# Reading a minibinder interface, replacement by replacement

The target was NAD(P)H-quinone oxidoreductase subunit I, chloroplastic, from Bacillota.

Target sequence: MSLEFKGRTLELDKGFWTLFPGLCKGCGLCVEKCPVDCIDWSDVLGVYGTPSVKADNRCIACGVCQNVCPDCAIRIDKKKNKN

Starting binder sequence: SHYRVYELAPREFKAAKKVAEKLIRHPEELSPELLRKLERLLFLMGDMTFEVVYYVRYIPRKRLSVSMRDMMREARRIINRYSSEIDSVLKQIQ

All structures and binding effects here were computed rather than measured, so they may be mistaken.

## Step 1: Tyr3 to Phe and Pro27 to Val

With Tyr3 to Phe and Pro27 to Val, both in its first helix, the binder ranked far better than the start. Tyr3 had only grazed the target, and Phe3 made no steady contact. Val27, like the proline, rested against target Phe5.

The gains appeared on the binder's second helix, where Glu39 and Leu42 reached target Phe5 and Phe43 met target Met1. Removing a rigid proline may have let the helices settle differently, though neither replacement was tested alone. This design became the reference, the running best on which further replacements were made.

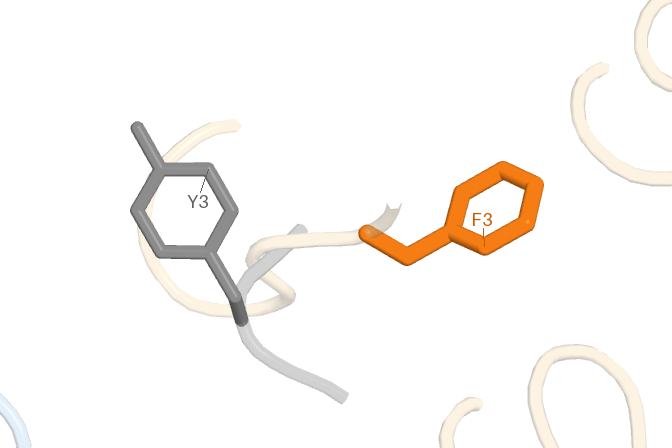
Tyr3 to Phe, with the old binder laid onto the new pose and no target residue near enough to draw; close-ups show old side chains in gray, new ones in orange and target residues in blue. In every panel, a dashed line is a polar contact in that particular model; the discussion ignores those that don't recur across predictions.

## Step 2: Met45 to Val and Thr49 to Asn

Met45 to Val and Thr49 to Asn, in the second helix, came out behind in the prediction and were dropped. Met45 had brushed target Pro70 and Cys72, while the shorter valine brushed only Pro70. Asn49 kept threonine's contact with that proline, although a polar amide may suit its nonpolar ring less well. Elsewhere, the first helix gained hydrogen bonds, but binder Glu39 lost its bond to the backbone of target Leu3.

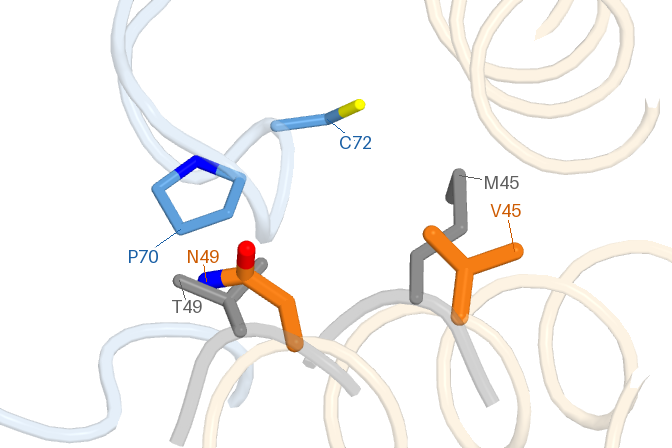
Thr49 to Asn and Met45 to Val, beside target Pro70 and Cys72.

## Step 3: Arg4 to Trp and Leu42 to Val

The modelled interface deteriorated with Arg4 to Trp and Leu42 to Val, so the reference stood. Trp4 removed a positive charge near target Lys33 but found no lasting partner. On the second helix, Leu42 had nestled against target Leu3, Phe5 and Cys72, whereas valine merely skimmed Leu23, Lys25 and Asp71. One carbon shorter, it probably could not reach across this hydrophobic patch.

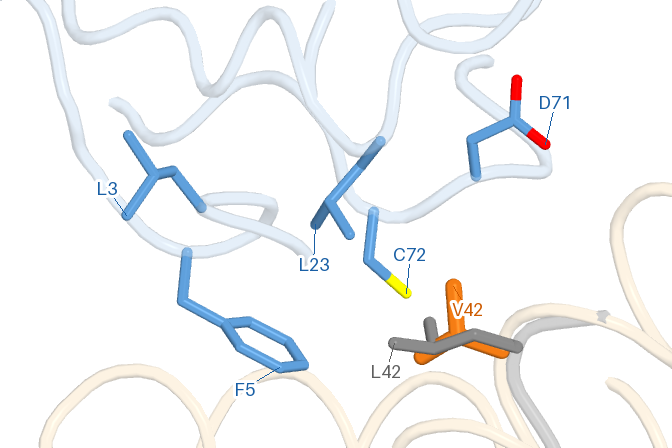
Leu42 to Val among target Leu3, Phe5, Leu23, Asp71 and Cys72.

## Step 4: Phe13 to Ile and Arg25 to Glu

Phe13 to Ile and Arg25 to Glu, both in the first helix, ranked worse and were not kept. Ile13 lost the phenylalanine's contact with target Pro70. Arg25 had formed a salt bridge with target Asp77 despite lying against the similarly charged Arg75. Glutamate still touched Arg75, but put a negative charge beside Asp77. Either change could have contributed.

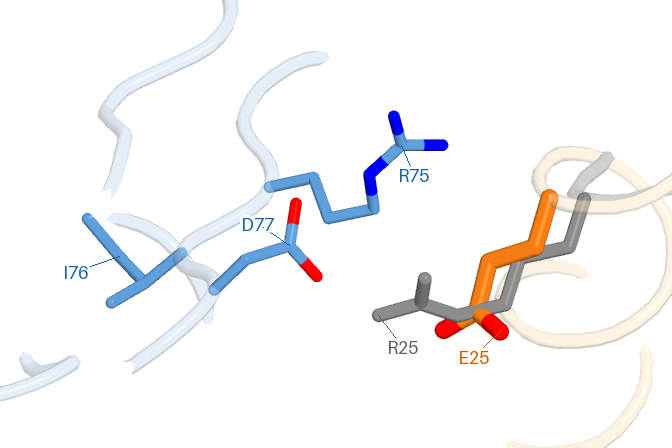
Arg25 to Glu, with target Arg75, Ile76 and Asp77.

## Step 5: Pro10 to Leu and Phe50 to Leu

Pro10 to Leu and Phe50 to Leu came out far ahead in the prediction and gave the new reference. Neither original residue had held a steady contact. Now Leu10, on the first helix, lay against target Val68, and Leu50, on the second, against target Cys27 and Tyr48.

Binder Phe3 also reached target Lys33 and Val68, and binder Tyr6 met target Leu29. Leucine favors helices and offers an adaptable nonpolar surface, so both backbone shape and fit may have benefited.

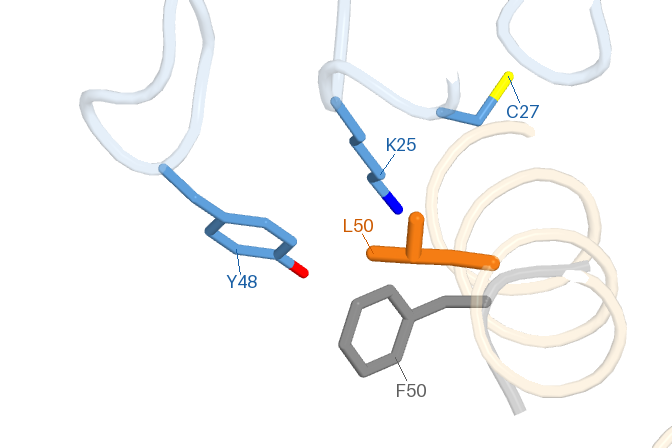
Phe50 to Leu near target Lys25, Cys27 and Tyr48.

## Step 6: Val27 to Pro and Leu50 to His

Together, Val27 to Pro and Leu50 to His were predicted to be deleterious and were discarded. Pro27 still touched target Phe5. His50 left target Tyr48, lay against Lys25, Cys27 and Pro70, and hydrogen-bonded to Asp71.

Meanwhile, binder Phe43 lost its backbone hydrogen bond to target Lys25, and binder Phe13 and Glu39 parted from target Pro70 and Phe5, respectively. The new polar contact apparently did not repay these wider losses.

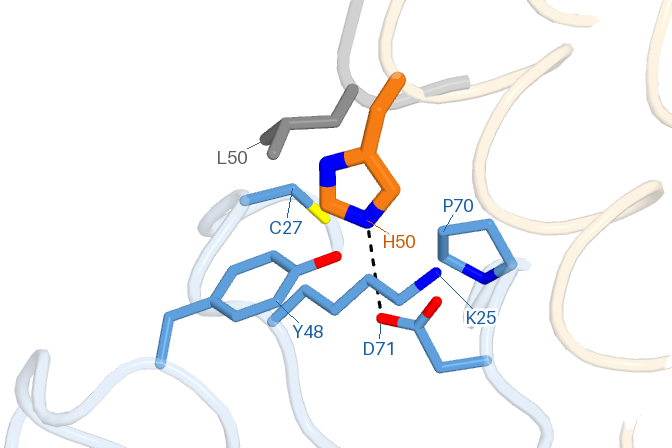
Leu50 to His, with target Lys25, Cys27, Tyr48, Pro70 and Asp71.

## Step 7: Glu21 to Gln and Val27 to Tyr

Glu21 to Gln with Val27 to Tyr was predicted to be neutral, leaving the reference unchanged. Both first-helix positions kept their target partners, Cys72 for Gln21 and Phe5 for Tyr27. Glu21 had formed no salt bridge, which may explain why an uncharged side chain of similar shape could stand in for it.

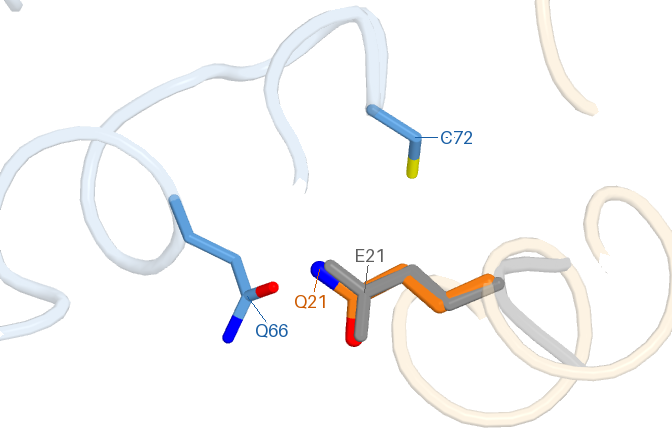
Glu21 to Gln beside target Gln66 and Cys72.

## Step 8: Ala20 to Glu and Glu39 to Asp

Ala20 to Glu and Glu39 to Asp made the design far less likely to bind, by the model, and were rejected. The variant could not be placed reliably, so only the old contacts offered clues. Ala20 had lightly touched target Cys72, where a larger, charged side chain might not fit. Glu39 had lain along target Ser2, Leu3 and Phe5 and hydrogen-bonded to the Leu3 backbone, a reach that the shorter aspartate may have lacked.

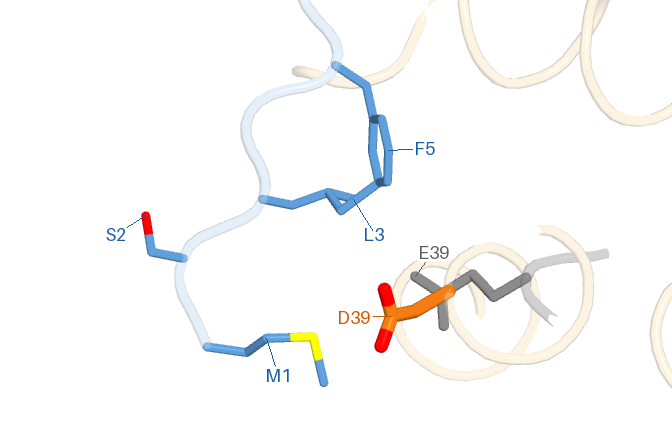
Glu39 to Asp, with target Met1, Ser2, Leu3 and Phe5.

## Step 9: Phe13 to Ile and Leu35 to Glu

The modelled interface improved with Phe13 to Ile and Leu35 to Glu, and both entered the reference. This time Ile13 held the contact with target Pro70. On the second helix, Glu35 only grazed target Phe5, where leucine had packed, while binder Phe3 gained a contact with target Glu32.

These small shifts did not readily explain the gain. The result did show that Ile13 could be accommodated, casting more suspicion on Glu25 in step 4, although the surrounding sequence differed.

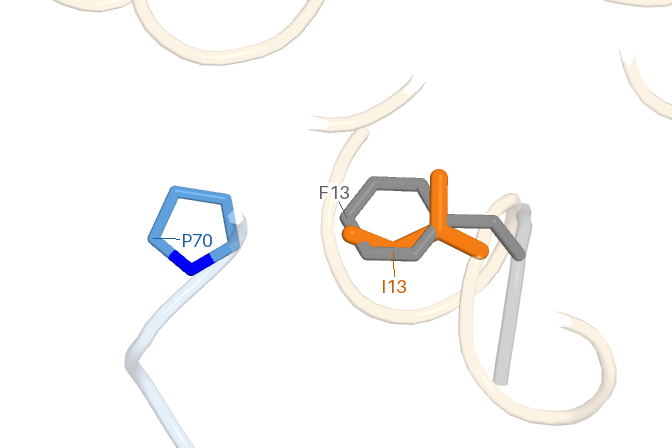
Phe13 to Ile next to target Pro70.

## Step 10: Leu10 to Thr and Ile24 to Phe

The variant carrying Leu10 to Thr and Ile24 to Phe ranked worse and was set aside. The smaller Thr10 scarcely reached target Val68. Phe24 kept isoleucine's contacts with target Phe5 and Phe20 and added Leu23, but binder Leu38 shifted from target Phe5 to Leu3, and binder Phe3 lost target Leu29 and Val68. The bulky ring may have disturbed the surrounding fit.

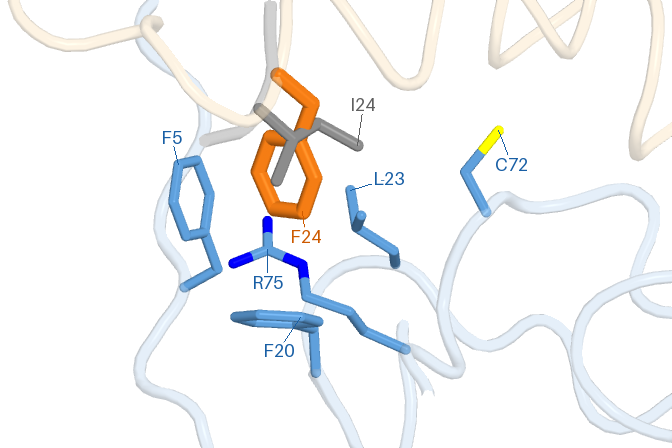
Ile24 to Phe among target Phe5, Phe20, Leu23, Cys72 and Arg75.

## Step 11: Ile24 to Val and Val53 to Phe

Ile24 to Val and Val53 to Phe fell behind the reference in the prediction and went no further. Val24 retained target Phe5 and Phe20 and added Leu23, while Phe53, on the second helix, sat against target Leu29 as valine had. Binder Phe3 lost target Glu32 and Val68. The contacts gave no clear cause, though both replacements altered side-chain volume at hydrophobic sites that may already have fitted well.

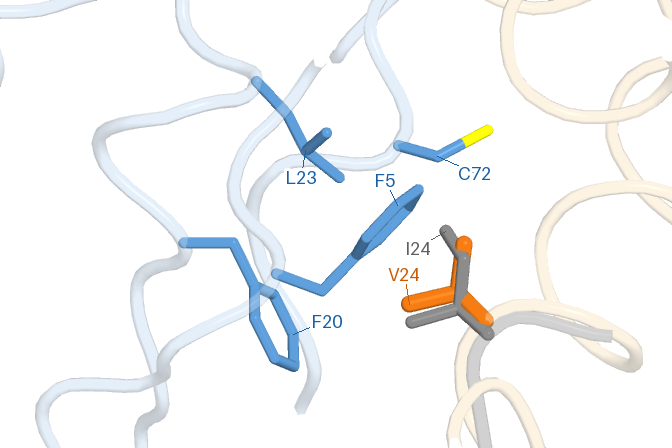
Ile24 to Val, with target Phe5, Phe20, Leu23 and Cys72.

## Step 12: Arg25 to Tyr and Val27 to Pro

By the model, Arg25 to Tyr and Val27 to Pro left the design less likely to bind, and the reference stayed. Tyr25 still leaned on target Arg75 and hydrogen-bonded to Gln66, but gave up the Asp77 salt bridge.

Pro27 kept its contact with target Phe5, yet binder Glu39 lost target Ser2, Phe5 and its bond to the Leu3 backbone. Glu39 had also left Phe5 in step 6, suggesting that this proline influenced packing on the neighboring helix.

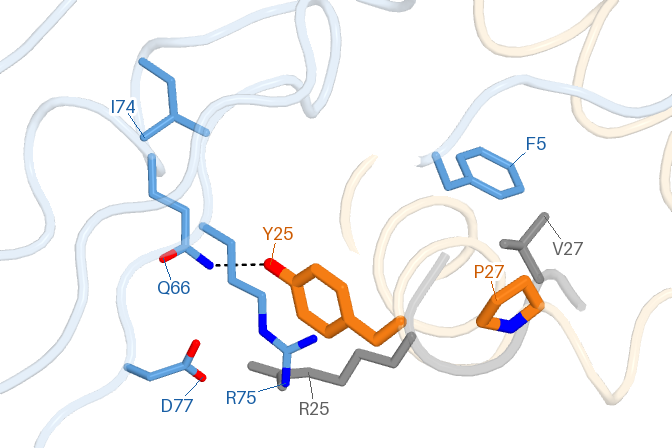
Arg25 to Tyr and Val27 to Pro, with target Phe5, Gln66, Ile74, Arg75 and Asp77.

## Step 13: Glu35 to Arg and Leu42 to Lys

With Glu35 to Arg and Leu42 to Lys, the modelled interface deteriorated sharply, and neither was retained. Arg35 made fuller contact with target Phe5 than glutamate had. However, Leu42 had spanned target Leu3, Phe5, Leu23 and Cys72, and lysine held only Leu23. Binder Ile24 and Leu38 also lost target Phe20 and Phe5, respectively. A charge was probably costly in this greasy patch, which, as step 3 hinted, seemed to suit leucine's size and character.

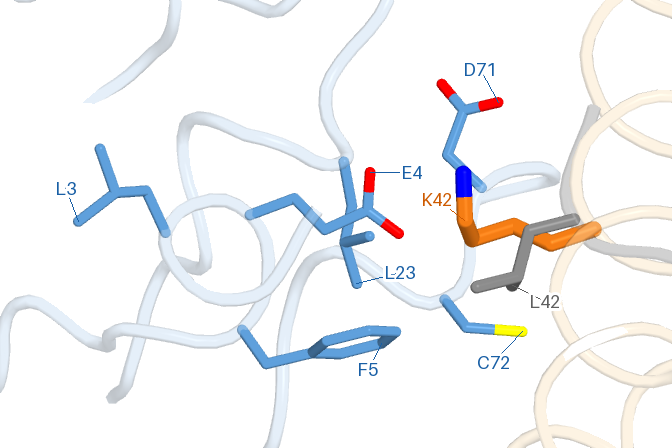
Leu42 to Lys among target Leu3, Glu4, Phe5, Leu23, Asp71 and Cys72.

## Step 14: Tyr6 to Ile and Thr49 to Ile

Tyr6 to Ile and Thr49 to Ile ranked about level with the reference, which remained in place. Ile6 took over the contact with target Leu29, and Ile49 that with target Pro70. Neither site appeared to need its hydroxyl group. Binder Phe3 lost target Glu32 and Val68, as in step 11, but here with no evident penalty.

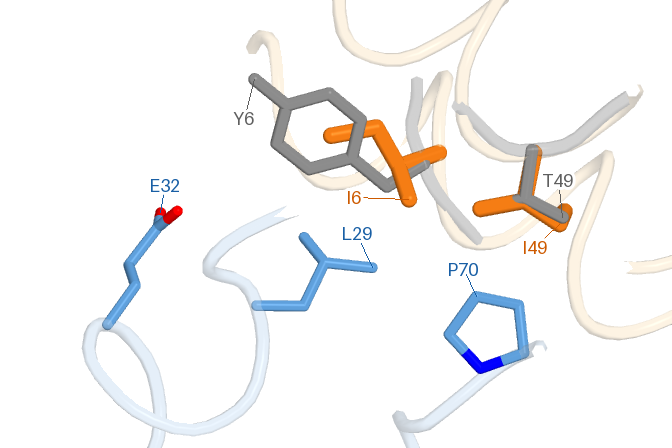
Thr49 to Ile and Tyr6 to Ile, with target Leu29, Glu32 and Pro70.

## Step 15: Lys17 to Met and Phe43 to Trp

Lys17 to Met with Phe43 to Trp was predicted to be strongly deleterious and was dropped. No trustworthy bound arrangement emerged. Lys17 had donated hydrogen bonds to the backbone of target Gln66, Asn67 and Cys69, which methionine's side chain cannot do. Phe43 had fitted against target Met1, Leu3, Lys25 and Val47, where tryptophan may have been too large. Either replacement might have been enough to unseat the binder.

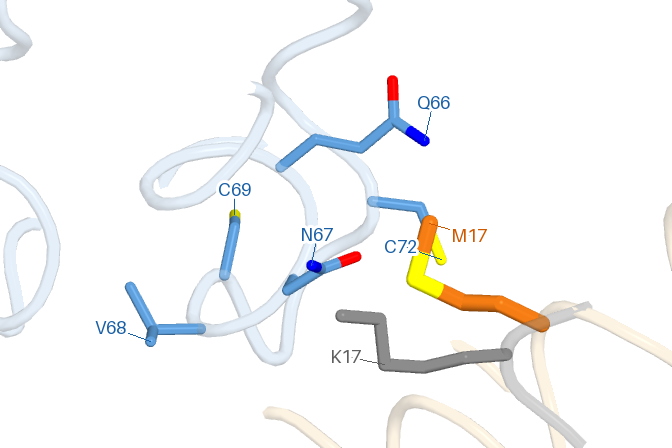
Lys17 to Met, with the variant laid onto the earlier design's pose beside target Gln66, Asn67, Val68, Cys69 and Cys72.

## Step 16: Leu38 to Glu and Val53 to Glu

Leu38 to Glu and Val53 to Glu ranked far worse, so the reference held. The prediction settled on no dependable placement. These second-helix residues had covered target Phe5 and Leu29, respectively. Glutamate at either site would probably have had to shed water against a nonpolar surface that offered its charge nothing in return.

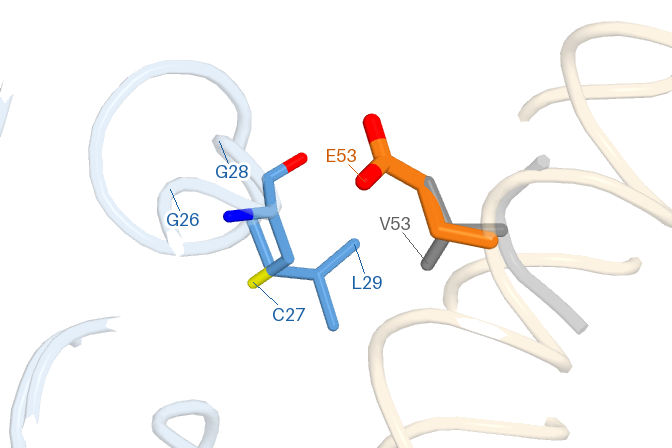
Val53 to Glu, with the variant laid onto the earlier design's pose near target Gly26, Cys27, Gly28 and Leu29.

## Step 17: Phe3 to Pro and Leu10 to Thr

Phe3 to Pro and Leu10 to Thr came out roughly even in the prediction and were not carried forward. Phe3 had touched target Leu29, Glu32, Lys33 and Val68, whereas proline only brushed Lys33. Thr10 again loosened the contact with target Val68.

The contacts did not explain why this cost so little. The early part of the first helix may have mattered less than it appeared to, which also made Phe24 the likelier problem in step 10.

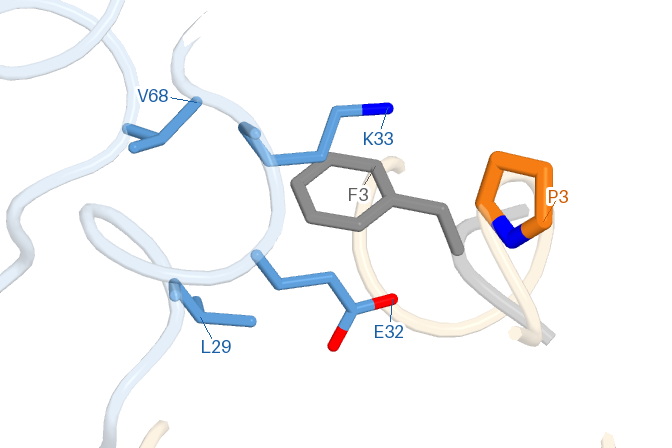
Phe3 to Pro, with target Leu29, Glu32, Lys33 and Val68.

## What this target wants from a binder

The best design overall came from step 9 and ranked far better than the start, with a confidently predicted interface. It carried Tyr3 to Phe, Pro10 to Leu, Phe13 to Ile, Pro27 to Val, Leu35 to Glu and Phe50 to Leu.

Final binder sequence: SHFRVYELALREIKAAKKVAEKLIRHVEELSPELERKLERLLFLMGDMTLEVVYYVRYIPRKRLSVSMRDMMREARRIINRYSSEIDSVLKQIQ

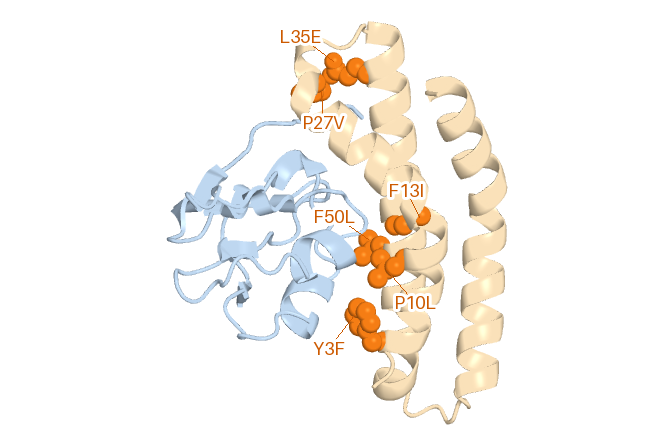
The whole final complex, with the target in pale blue, the binder in pale orange and side chains that differ from the start as orange spheres.

The predictions favored medium-sized hydrophobic side chains around target Phe5, supplied by binder Ile24, Val27, Leu38 and Leu42, with binder Phe43 covering target Leu3 and Val47. Nonpolar packing continued with binder Ile13 and Thr49 on target Pro70, binder Leu50 on target Cys27 and Tyr48, and binder Val53 on target Leu29.

The favored polar residues were mostly long ones: binder Lys17, Glu39 and Arg57 hydrogen-bonded to the target backbone, while binder Arg25 and Asp47 formed salt bridges with target Asp77 and Lys25, respectively. Asp47 and Arg57 were never varied. Binder positions 3, 6 and 21 appeared more forgiving.

Because replacements came in pairs, individual preferences remained inferences. On the binder, the predictions favored avoiding new charges at positions 20, 38, 42 and 53, proline at 27 and size changes at 24 and 42, while preserving the reach and polar bonds of Lys17, Arg25 and Glu39.